# Side-chain swaps in a minibinder against a bacterial DUF2218 domain-containing protein

Target, a DUF2218 domain-containing protein: MECFLADVKTEHAGSYLKQLCRHWGHKFPVEFTDEHGKIELPTATCVLDASAAALAVGLTVQDGGDAERMKQVVAEHLQRFGFRETLVFDWRAA

Starting binder: SNMTKKERKAYELYQDLKILIKALDFLEKALEKSSDKEFLSSVVDFVGKRRNYLYEEYADDESEEYLKENDERFERLLKRFKSR

The two are predicted to dock like this:
């Protein structure tokens, strides 16, 4: 398993967390609150933690999963919801 | 109504999609005819909120396919707005 982290600077982290969790909750197992979310994707687990200044994103990709693709999918969905600003995903291995 | 839950969802998506398409048409026309950045920003905000609502409410694979073209259209119009 490979694990990746990104700390996305934004004042709207809670909104993006809820939008993503509501969106993917139609297709995948999702649990979330205003400050924490967990999404069970087919080949990865995505964890989100919202604070006043950042959205912390953790992505754990299963063996045989496409880590670059999964990072791209998560970032693209969050950027779609955050259309008013540019979100920077500085992914790093954990 | 004797509509199934699936049929009702499809009908609601169709109605919401028509609203989004009209909002996109309005944004495109506004971008062509106005230089008022505050007005254009308000229109972008309205259309973007409608697009996000549809993605929050209609996220199954079939519904997403119907939304894709209009999402891509919004992103193109947003890019035009941001380049001004």
């Amino acid at each position: 398993m490979e694990c990746f982290l990104a700390d996305v600077k934004t004042e709207h982290a809670g909104s993006y967390l809820k939008q993503l969790c509501r969106h993917w909750g139609h297709k995948f197992p999702v649990e979330f609150t205003d400050e924490h979310g967990k999404i069970e994707l087919p080949t990865a687990t995505c964890v989100l933690d919202a604070s006043a200044a950042a959205l912390a994103v953790g992505l754990t990709v299963q063996d045989g999963g496409d880590a670059e693709r999964m990072k791209q999918v998560v970032a693209e969905h969050l950027q779609r919801f955050g259309f008013r600003e540019t979100l920077v995903f500085d992914w790093r291995a954990a | 109504s004797n509509m199934t839950k699936k049929e009702r969802k499809a009908y609601e998506l169709y109605q919401d999609l028509k609203i989004l398409i009209k909002a996109l048409d309005f944004l495109e026309k506004a971008l062509e005819k106005s230089s008022d950045k505050e007005f254009l920003s308000s229109v972008v905000d309205f259309v973007g909120k409608r697009r996000n609502y549809l993605y929050e409410e209609y996220a199954d694979d079939e519904s997403e396919e119907y939304l894709k073209e209009n999402d891509e259209r919004f992103e193109r119009l947003l890019k035009r707005f941001k380049s001004r």

All structures and binding effects described here were computed, and none was measured.

## Glu56→Asp + Glu64→Ser

The binder's Glu56, on helix 2, formed a salt bridge with target Arg22 and hydrogen-bonded to Gln19 and, through its backbone, His26. Glu64, on helix 3, bonded to target His23 and paired with Lys27. Engineered into the starting design, the first reference, these swaps greatly loosened predicted binding.

The variant could not be placed reliably on the target. Shorter side chains may have fallen short of their partners, but neither swap could be blamed alone.

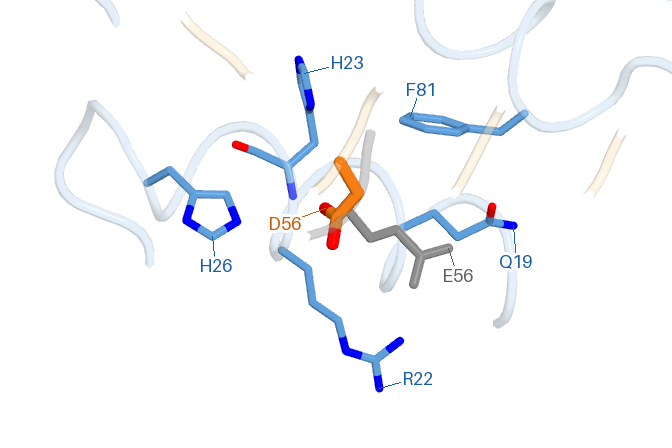
Glu56→Asp beside target Gln19, Arg22, His23, His26 and Phe81, with the old side chain gray, the new one orange and target residues blue. These views use one predicted model apiece and draw its polar contacts as dashes; a bond that most other predictions lack is treated as absent in the text.

## Asp45→Trp + Asn52→Phe

On binder helix 2, Asp45 paired with target Arg84, while Asn52 hydrogen-bonded to the backbone of target Phe81 and lay against Phe81 and Phe83. The predicted effect of swapping both was strongly unfavorable.

Again, no trustworthy bound arrangement emerged. The aromatic rings could reproduce neither the aspartate's charge nor the amide's bonding, and either loss, or the added bulk, could have been responsible.

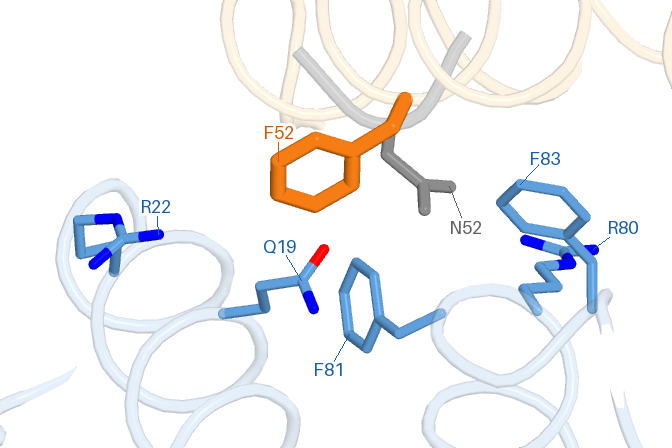
Asn52→Phe with target Gln19, Arg22, Arg80, Phe81 and Phe83.

## Tyr55→Phe + Leu78→Tyr

The binder's Tyr55, on helix 2, rested against target His23, Arg80 and Phe81, with a backbone hydrogen bond to His23. Leu78, on helix 3, touched target Phe83. When both swaps were introduced, predicted binding improved, and this variant became the reference.

Phe55 kept the old contacts and added target His77, while Tyr78 reached Arg84 as well as Phe83. Some contacts elsewhere disappeared, including binder Lys82's bond to the Phe83 backbone. Wider ring packing probably outweighed these losses, although this variant could not apportion the credit.

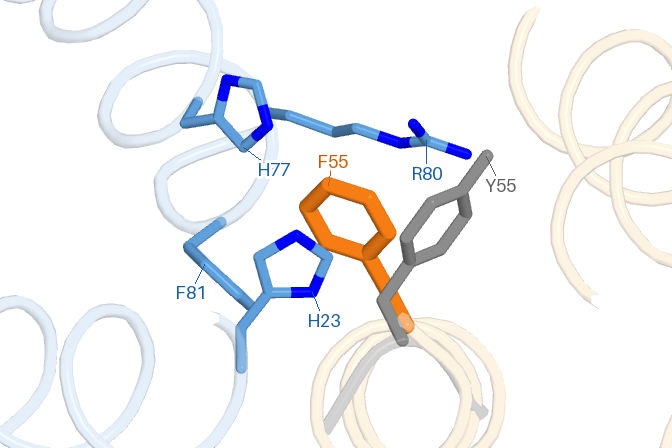
Tyr55→Phe among target His23, His77, Arg80 and Phe81.

## Ser41→Asp

Ser41, on binder helix 2, hydrogen-bonded to target Arg84 through both side chain and backbone. The binder bearing Ser41→Asp was predicted to stick better than the reference, and replaced it.

Asp41 retained the backbone bond and formed a salt bridge with Arg84. A carboxylate complements arginine's positive charge in a way that a neutral hydroxyl cannot, which likely explained the gain.

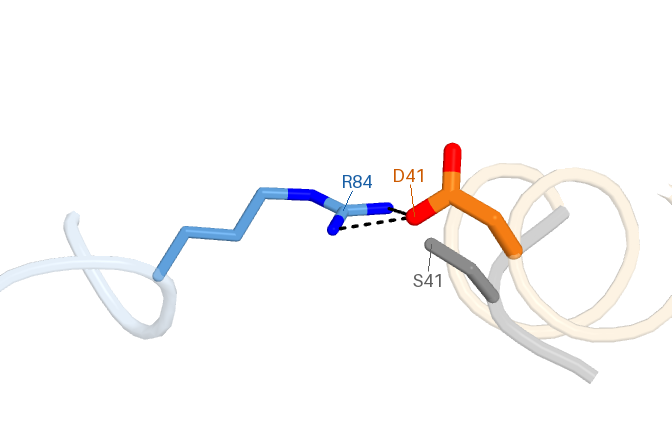
Ser41→Asp next to target Arg84.

## Ala59→Gly

Ala59, in the loop between binder helices 2 and 3, leaned on target His23. The prediction marked Ala59→Gly as a probably neutral change, so alanine stayed.

Glycine only grazed target His23, His26 and Lys27. The binder's Phe55 and Tyr78 lost some packing, while Glu56 and Glu57 gained hydrogen bonds. These shifts may have canceled, and the methyl group appeared dispensable.

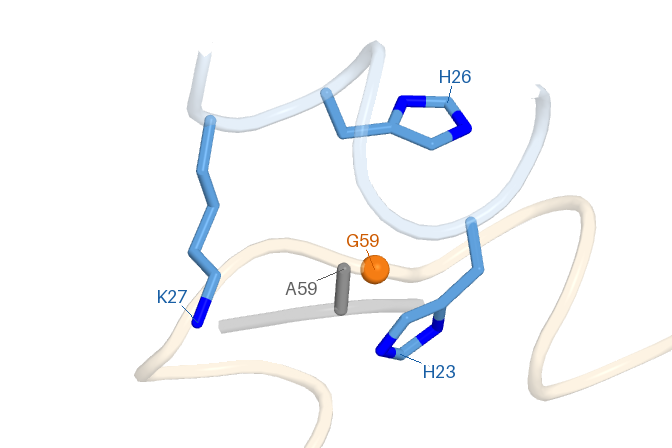
Ala59→Gly near target His23, His26 and Lys27.

## Arg51→Met

The binder's Arg51, on helix 2, lay along target Arg80 and hydrogen-bonded to its backbone, despite their like charges. The Arg51→Met variant showed poorer predicted binding and was dropped.

Met51 made no lasting contact, and binder Phe55 slipped off target His23 and His77. Methionine removed the charge repulsion but had no side-chain hydrogen-bond donor, suggesting that arginine's bond and packing were worth more than the repulsion cost.

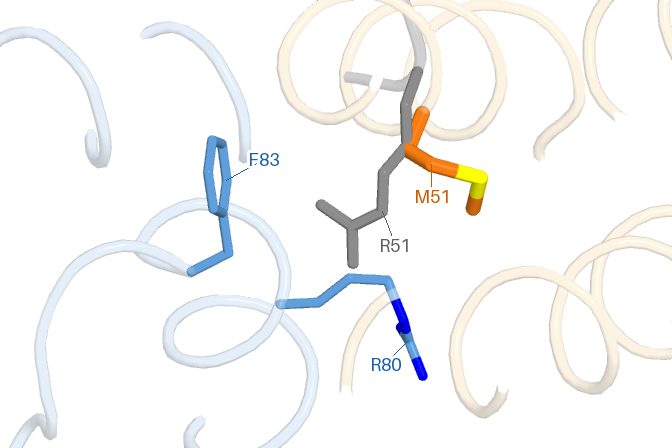
Arg51→Met with target Arg80 and Phe83.

## Gly48→Ala

Gly48, within binder helix 2, just brushed target Phe83. Engineered into the reference, Gly48→Ala sharply weakened predicted binding, and glycine was retained.

Ala48 did pack against Phe83, but binder Asn52 lost both its packing on target Phe81 and its bond to that residue's backbone, bonding to Gln19 instead. Glu56 also left Phe81. Alanine usually stabilizes a helix better than glycine, but here even a methyl group seemed to wedge the surfaces apart.

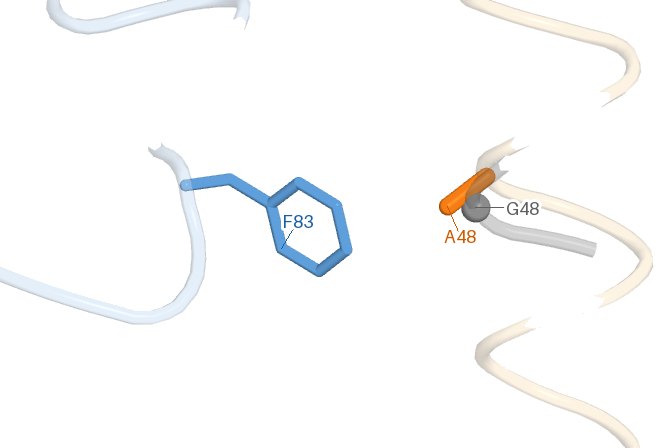
Gly48→Ala beside target Phe83.

## Asn52→Gln

In the reference, binder Asn52 touched target Phe81 and hydrogen-bonded to its backbone. For Asn52→Gln, the computed verdict was markedly unfavorable, leaving the reference in place.

Gln52 kept the hydrogen bond but no longer packed against Phe81, and neither did binder Glu56. The extra methylene probably spoiled a close fit. Together with the earlier phenylalanine variant, this suggested that the position needed a compact amide.

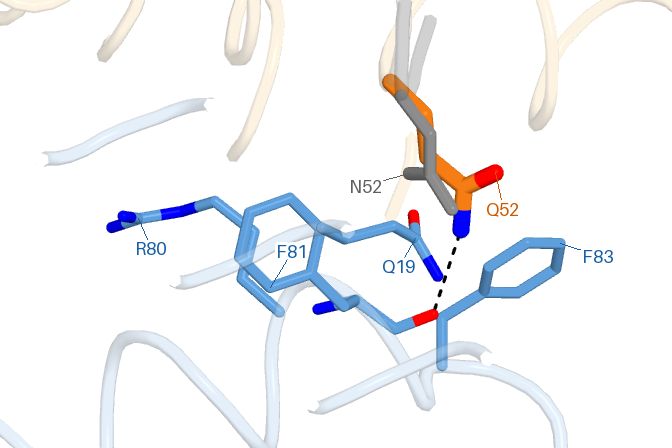
Asn52→Gln with target Gln19, Arg80, Phe81 and Phe83.

## Glu56→Trp

At this stage, the binder's Glu56 lay against target Gln19 and Phe81, its backbone bonded to His26. When Glu56→Trp was introduced, predicted binding declined steeply, and the swap was discarded.

Trp56 kept the backbone bond and packed against target Arg22, His23 and Phe81, so a shortage of contacts did not explain the result. A bulky, neutral ring may simply have suited the surroundings of Arg22 less well than a flexible acid.

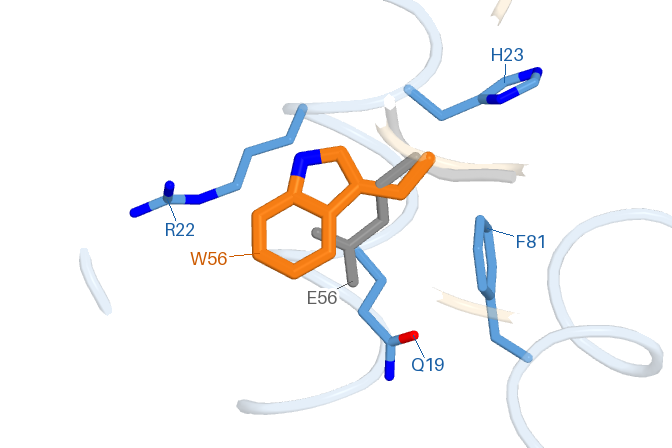
Glu56→Trp among target Gln19, Arg22, His23 and Phe81.

## Phe81→Leu

The binder's own Phe81, on helix 3 and distinct from the target residue of that name, had no persistent contact with the target. The binder bearing Phe81→Leu was predicted to stick about as well as the reference, which was kept.

Leu81 also stayed clear of the target, while binder Glu56 traded its bond to target His26 for packing on Arg22. Exchanging hydrophobic residues outside the contact surface apparently mattered little.

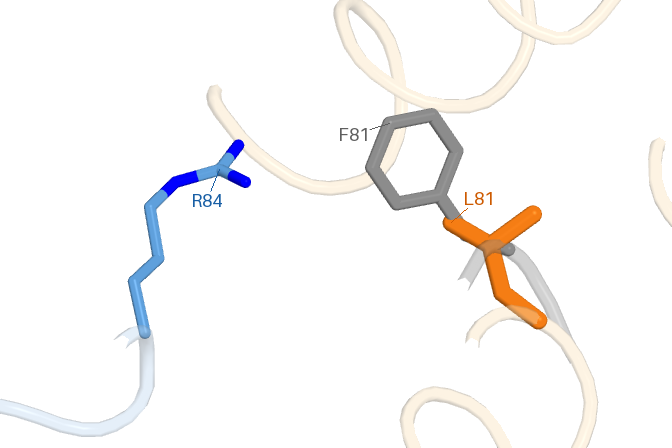
Binder Phe81→Leu with target Arg84.

## Tyr78→Leu

The binder's Tyr78 spanned target Phe83 and Arg84, and this swap restored the starting residue. The prediction pointed to a worse binder, so tyrosine remained.

Leu78 held on to Phe83 but lost Arg84, and small gains elsewhere did not compensate. By isolating position 78, this variant supported a role for tyrosine in the earlier paired improvement, probably because its longer, flat side chain could cover both target residues.

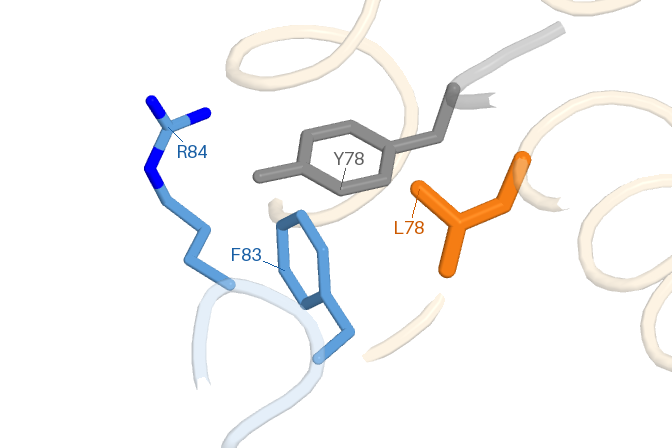
Tyr78→Leu beside target Phe83 and Arg84.

## Tyr66→Lys

Tyr66, on binder helix 3, made no sustained contact with the target. The Tyr66→Lys variant showed better predicted binding and became the reference.

Lys66 did not engage the target either, and contacts offered no explanation. An indirect effect on the binder's helix or surface charge was possible but untested.

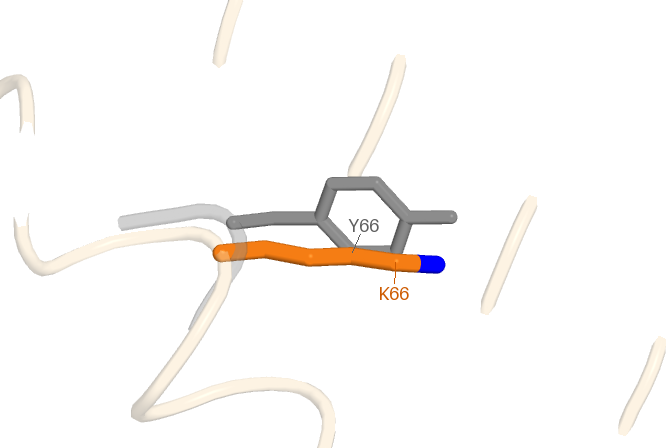
Tyr66→Lys, with no target residue close enough to be drawn.

## Glu75→Leu

The binder's Glu75, also on helix 3, had no regular partner on the target. Engineered into the reference, Glu75→Leu tightened predicted binding and was carried forward.

Leu75 only skimmed target Phe83, but other binder residues shifted. Asn52 regained Phe83, Glu57 hydrogen-bonded to His26, and Glu64 paired with Arg80. Arg51's charge moved away from Arg80, and Phe55 gave up packing on His23 and His77. Replacing an acid with a nonpolar group near Phe83 may have allowed better seating overall.

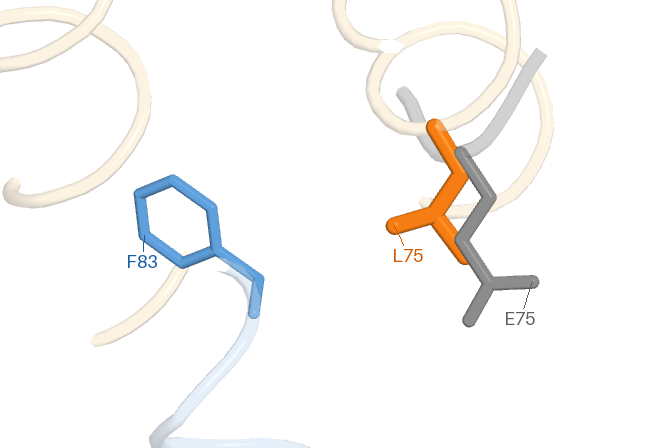
Glu75→Leu near target Phe83.

## Ala59→Tyr

The binder's Ala59 now rested on target His23 and Lys27. Swapping it for tyrosine was computed to be unfavorable, and the reference stood.

Tyr59 touched His26 and Lys27 but not His23. Since glycine had been tolerated, lost His23 packing alone seemed an unlikely cause. More plausibly, the loop had little room for a large ring.

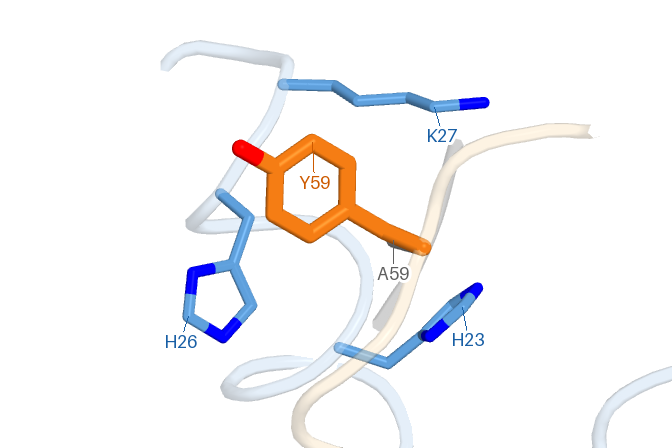
Ala59→Tyr with target His23, His26 and Lys27.

## Lys9→Ile

Lys9, on binder helix 1, made only glancing contact with target His26. When Lys9→Ile was introduced, predicted binding held roughly steady, and the swap was not adopted.

Ile9 lost that faint touch, while binder Asp61 paired with target Lys27 and Glu64 bonded to His23. Position 9 seemed too peripheral to matter much.

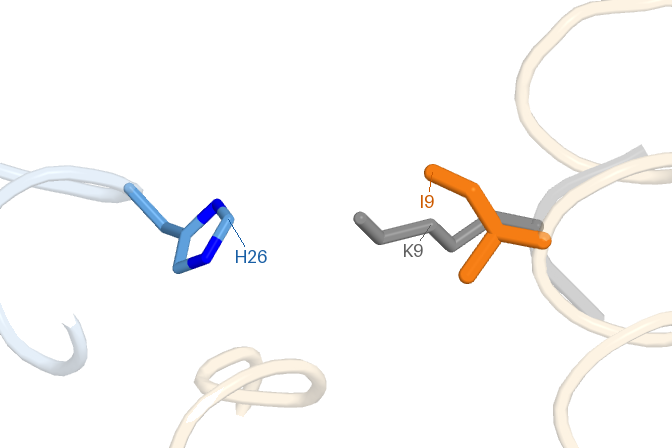
Lys9→Ile near target His26.

## Arg51→Tyr + Leu75→Met

The binder's Arg51 still lay along target Arg80 and bonded to its backbone, while Leu75 sat at the edge of Phe83. The binder bearing both swaps was predicted to stick far worse than the reference and was set aside.

Tyr51 kept the packing but lost the hydrogen bond, and Met75 settled against Phe83. Binder Glu64 lost its salt bridge to Arg80, and Asn52 lost Gln19 and Phe83. The missing backbone bond echoed Arg51→Met, making position 51 a likely contributor, although Met75 could not be cleared.

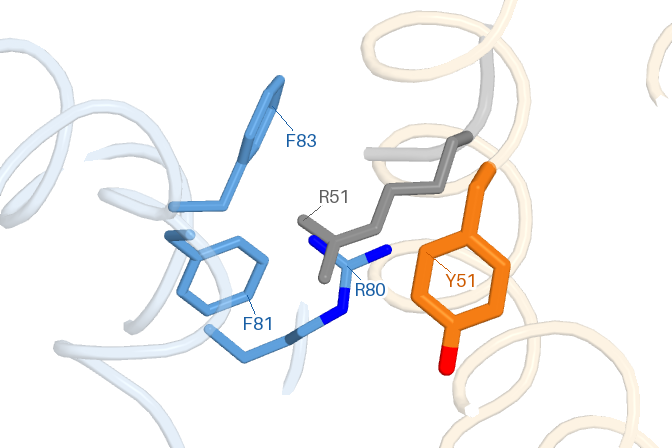
Arg51→Tyr with target Arg80, Phe81 and Phe83.

## Val44→Tyr

Val44, on binder helix 2, lightly touched target Phe83 and Arg84. The prediction rated Val44→Tyr a much worse binder, so valine stayed.

Tyr44 packed against Phe83, and no loss of contacts elsewhere accounted for the drop. As with Gly48→Ala one helical turn away, added bulk may have crowded this target loop.

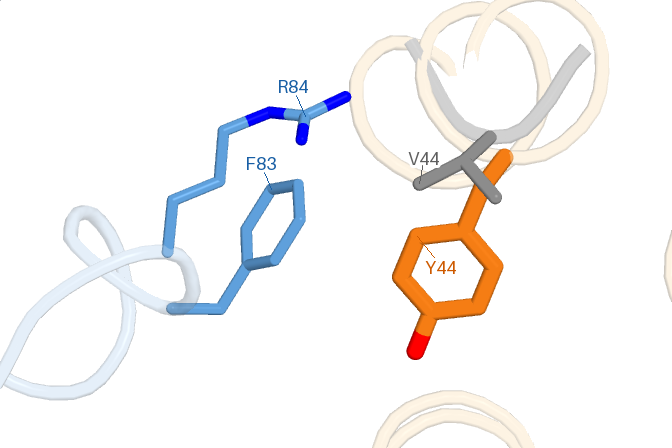
Val44→Tyr beside target Phe83 and Arg84.

## Glu56→Leu + Ala59→Phe

The binder's Glu56 now touched target Gln19 and paired with Arg22, while Ala59 rested on His23 and Lys27. The doubly swapped variant showed much poorer predicted binding and was not kept.

Leu56 packed against His23 and Phe81 with no salt bridge, and Phe59 scarcely met its neighbors on the target. Binder Asn52 lost its bond to the Phe81 backbone, and Glu57 its bond to His26. Both swaps resembled earlier unfavorable ones, so both may have contributed.

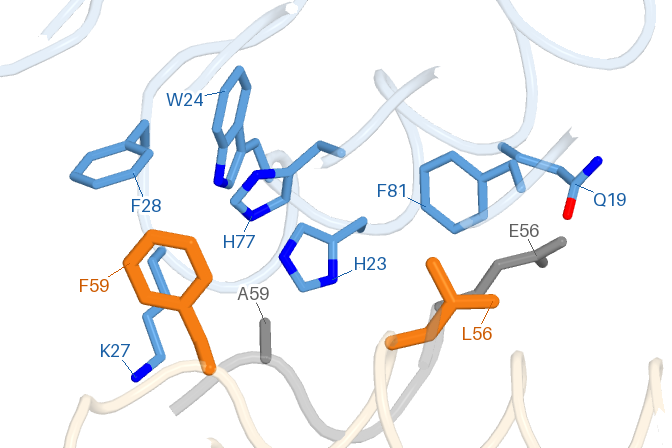
Glu56→Leu + Ala59→Phe with target Gln19, His23, Trp24, Lys27, Phe28, His77 and Phe81.

## What this target wants from a binder

The best design carried Ser41→Asp + Tyr55→Phe + Tyr66→Lys + Glu75→Leu + Leu78→Tyr. It was predicted to bind far better than the starting design, with a confidently modelled interface.

Final binder: SNMTKKERKAYELYQDLKILIKALDFLEKALEKSSDKEFLDSVVDFVGKRRNYLFEEYADDESEEKLKENDERFLRLYKRFKSR

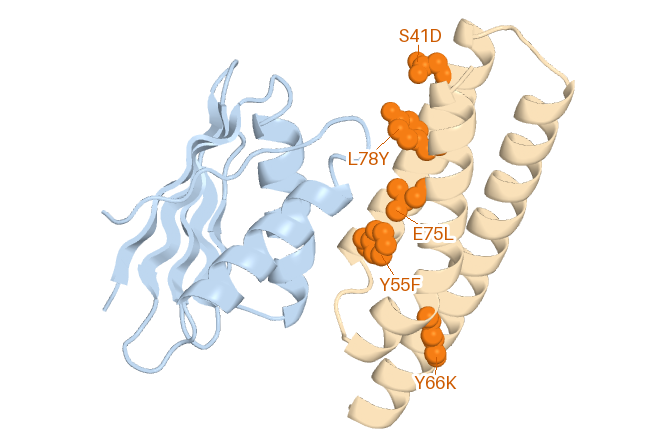
The final complex, with the target pale blue, the binder pale orange and side chains that differ from the start as orange spheres.

The predictions favored acids facing the target's arginines: binder Asp41 and Asp45 at Arg84, Glu56 at Arg22, and Glu64 at Arg80. Of these, Asp41 and Glu56 had support from single swaps. They also favored Arg51 and the compact Asn52, which bonded to the backbone of target Arg80 and Phe81, respectively.

Aromatic packing came from binder Phe55 against target Arg80 and Phe81, Phe74 against Phe83, and Tyr78 across Phe83 and Arg84. Leucine was preferred to glutamate at nearby position 75, while the preference for Lys66 remained unexplained.

The predictions argued against enlarging binder Val44, Gly48, Asn52 or Ala59, and against trading Arg51 or Glu56 for hydrophobic side chains. New packing alone was a poor guide: the favored design kept small residues where the surfaces approached closely and preserved the polar contacts around them.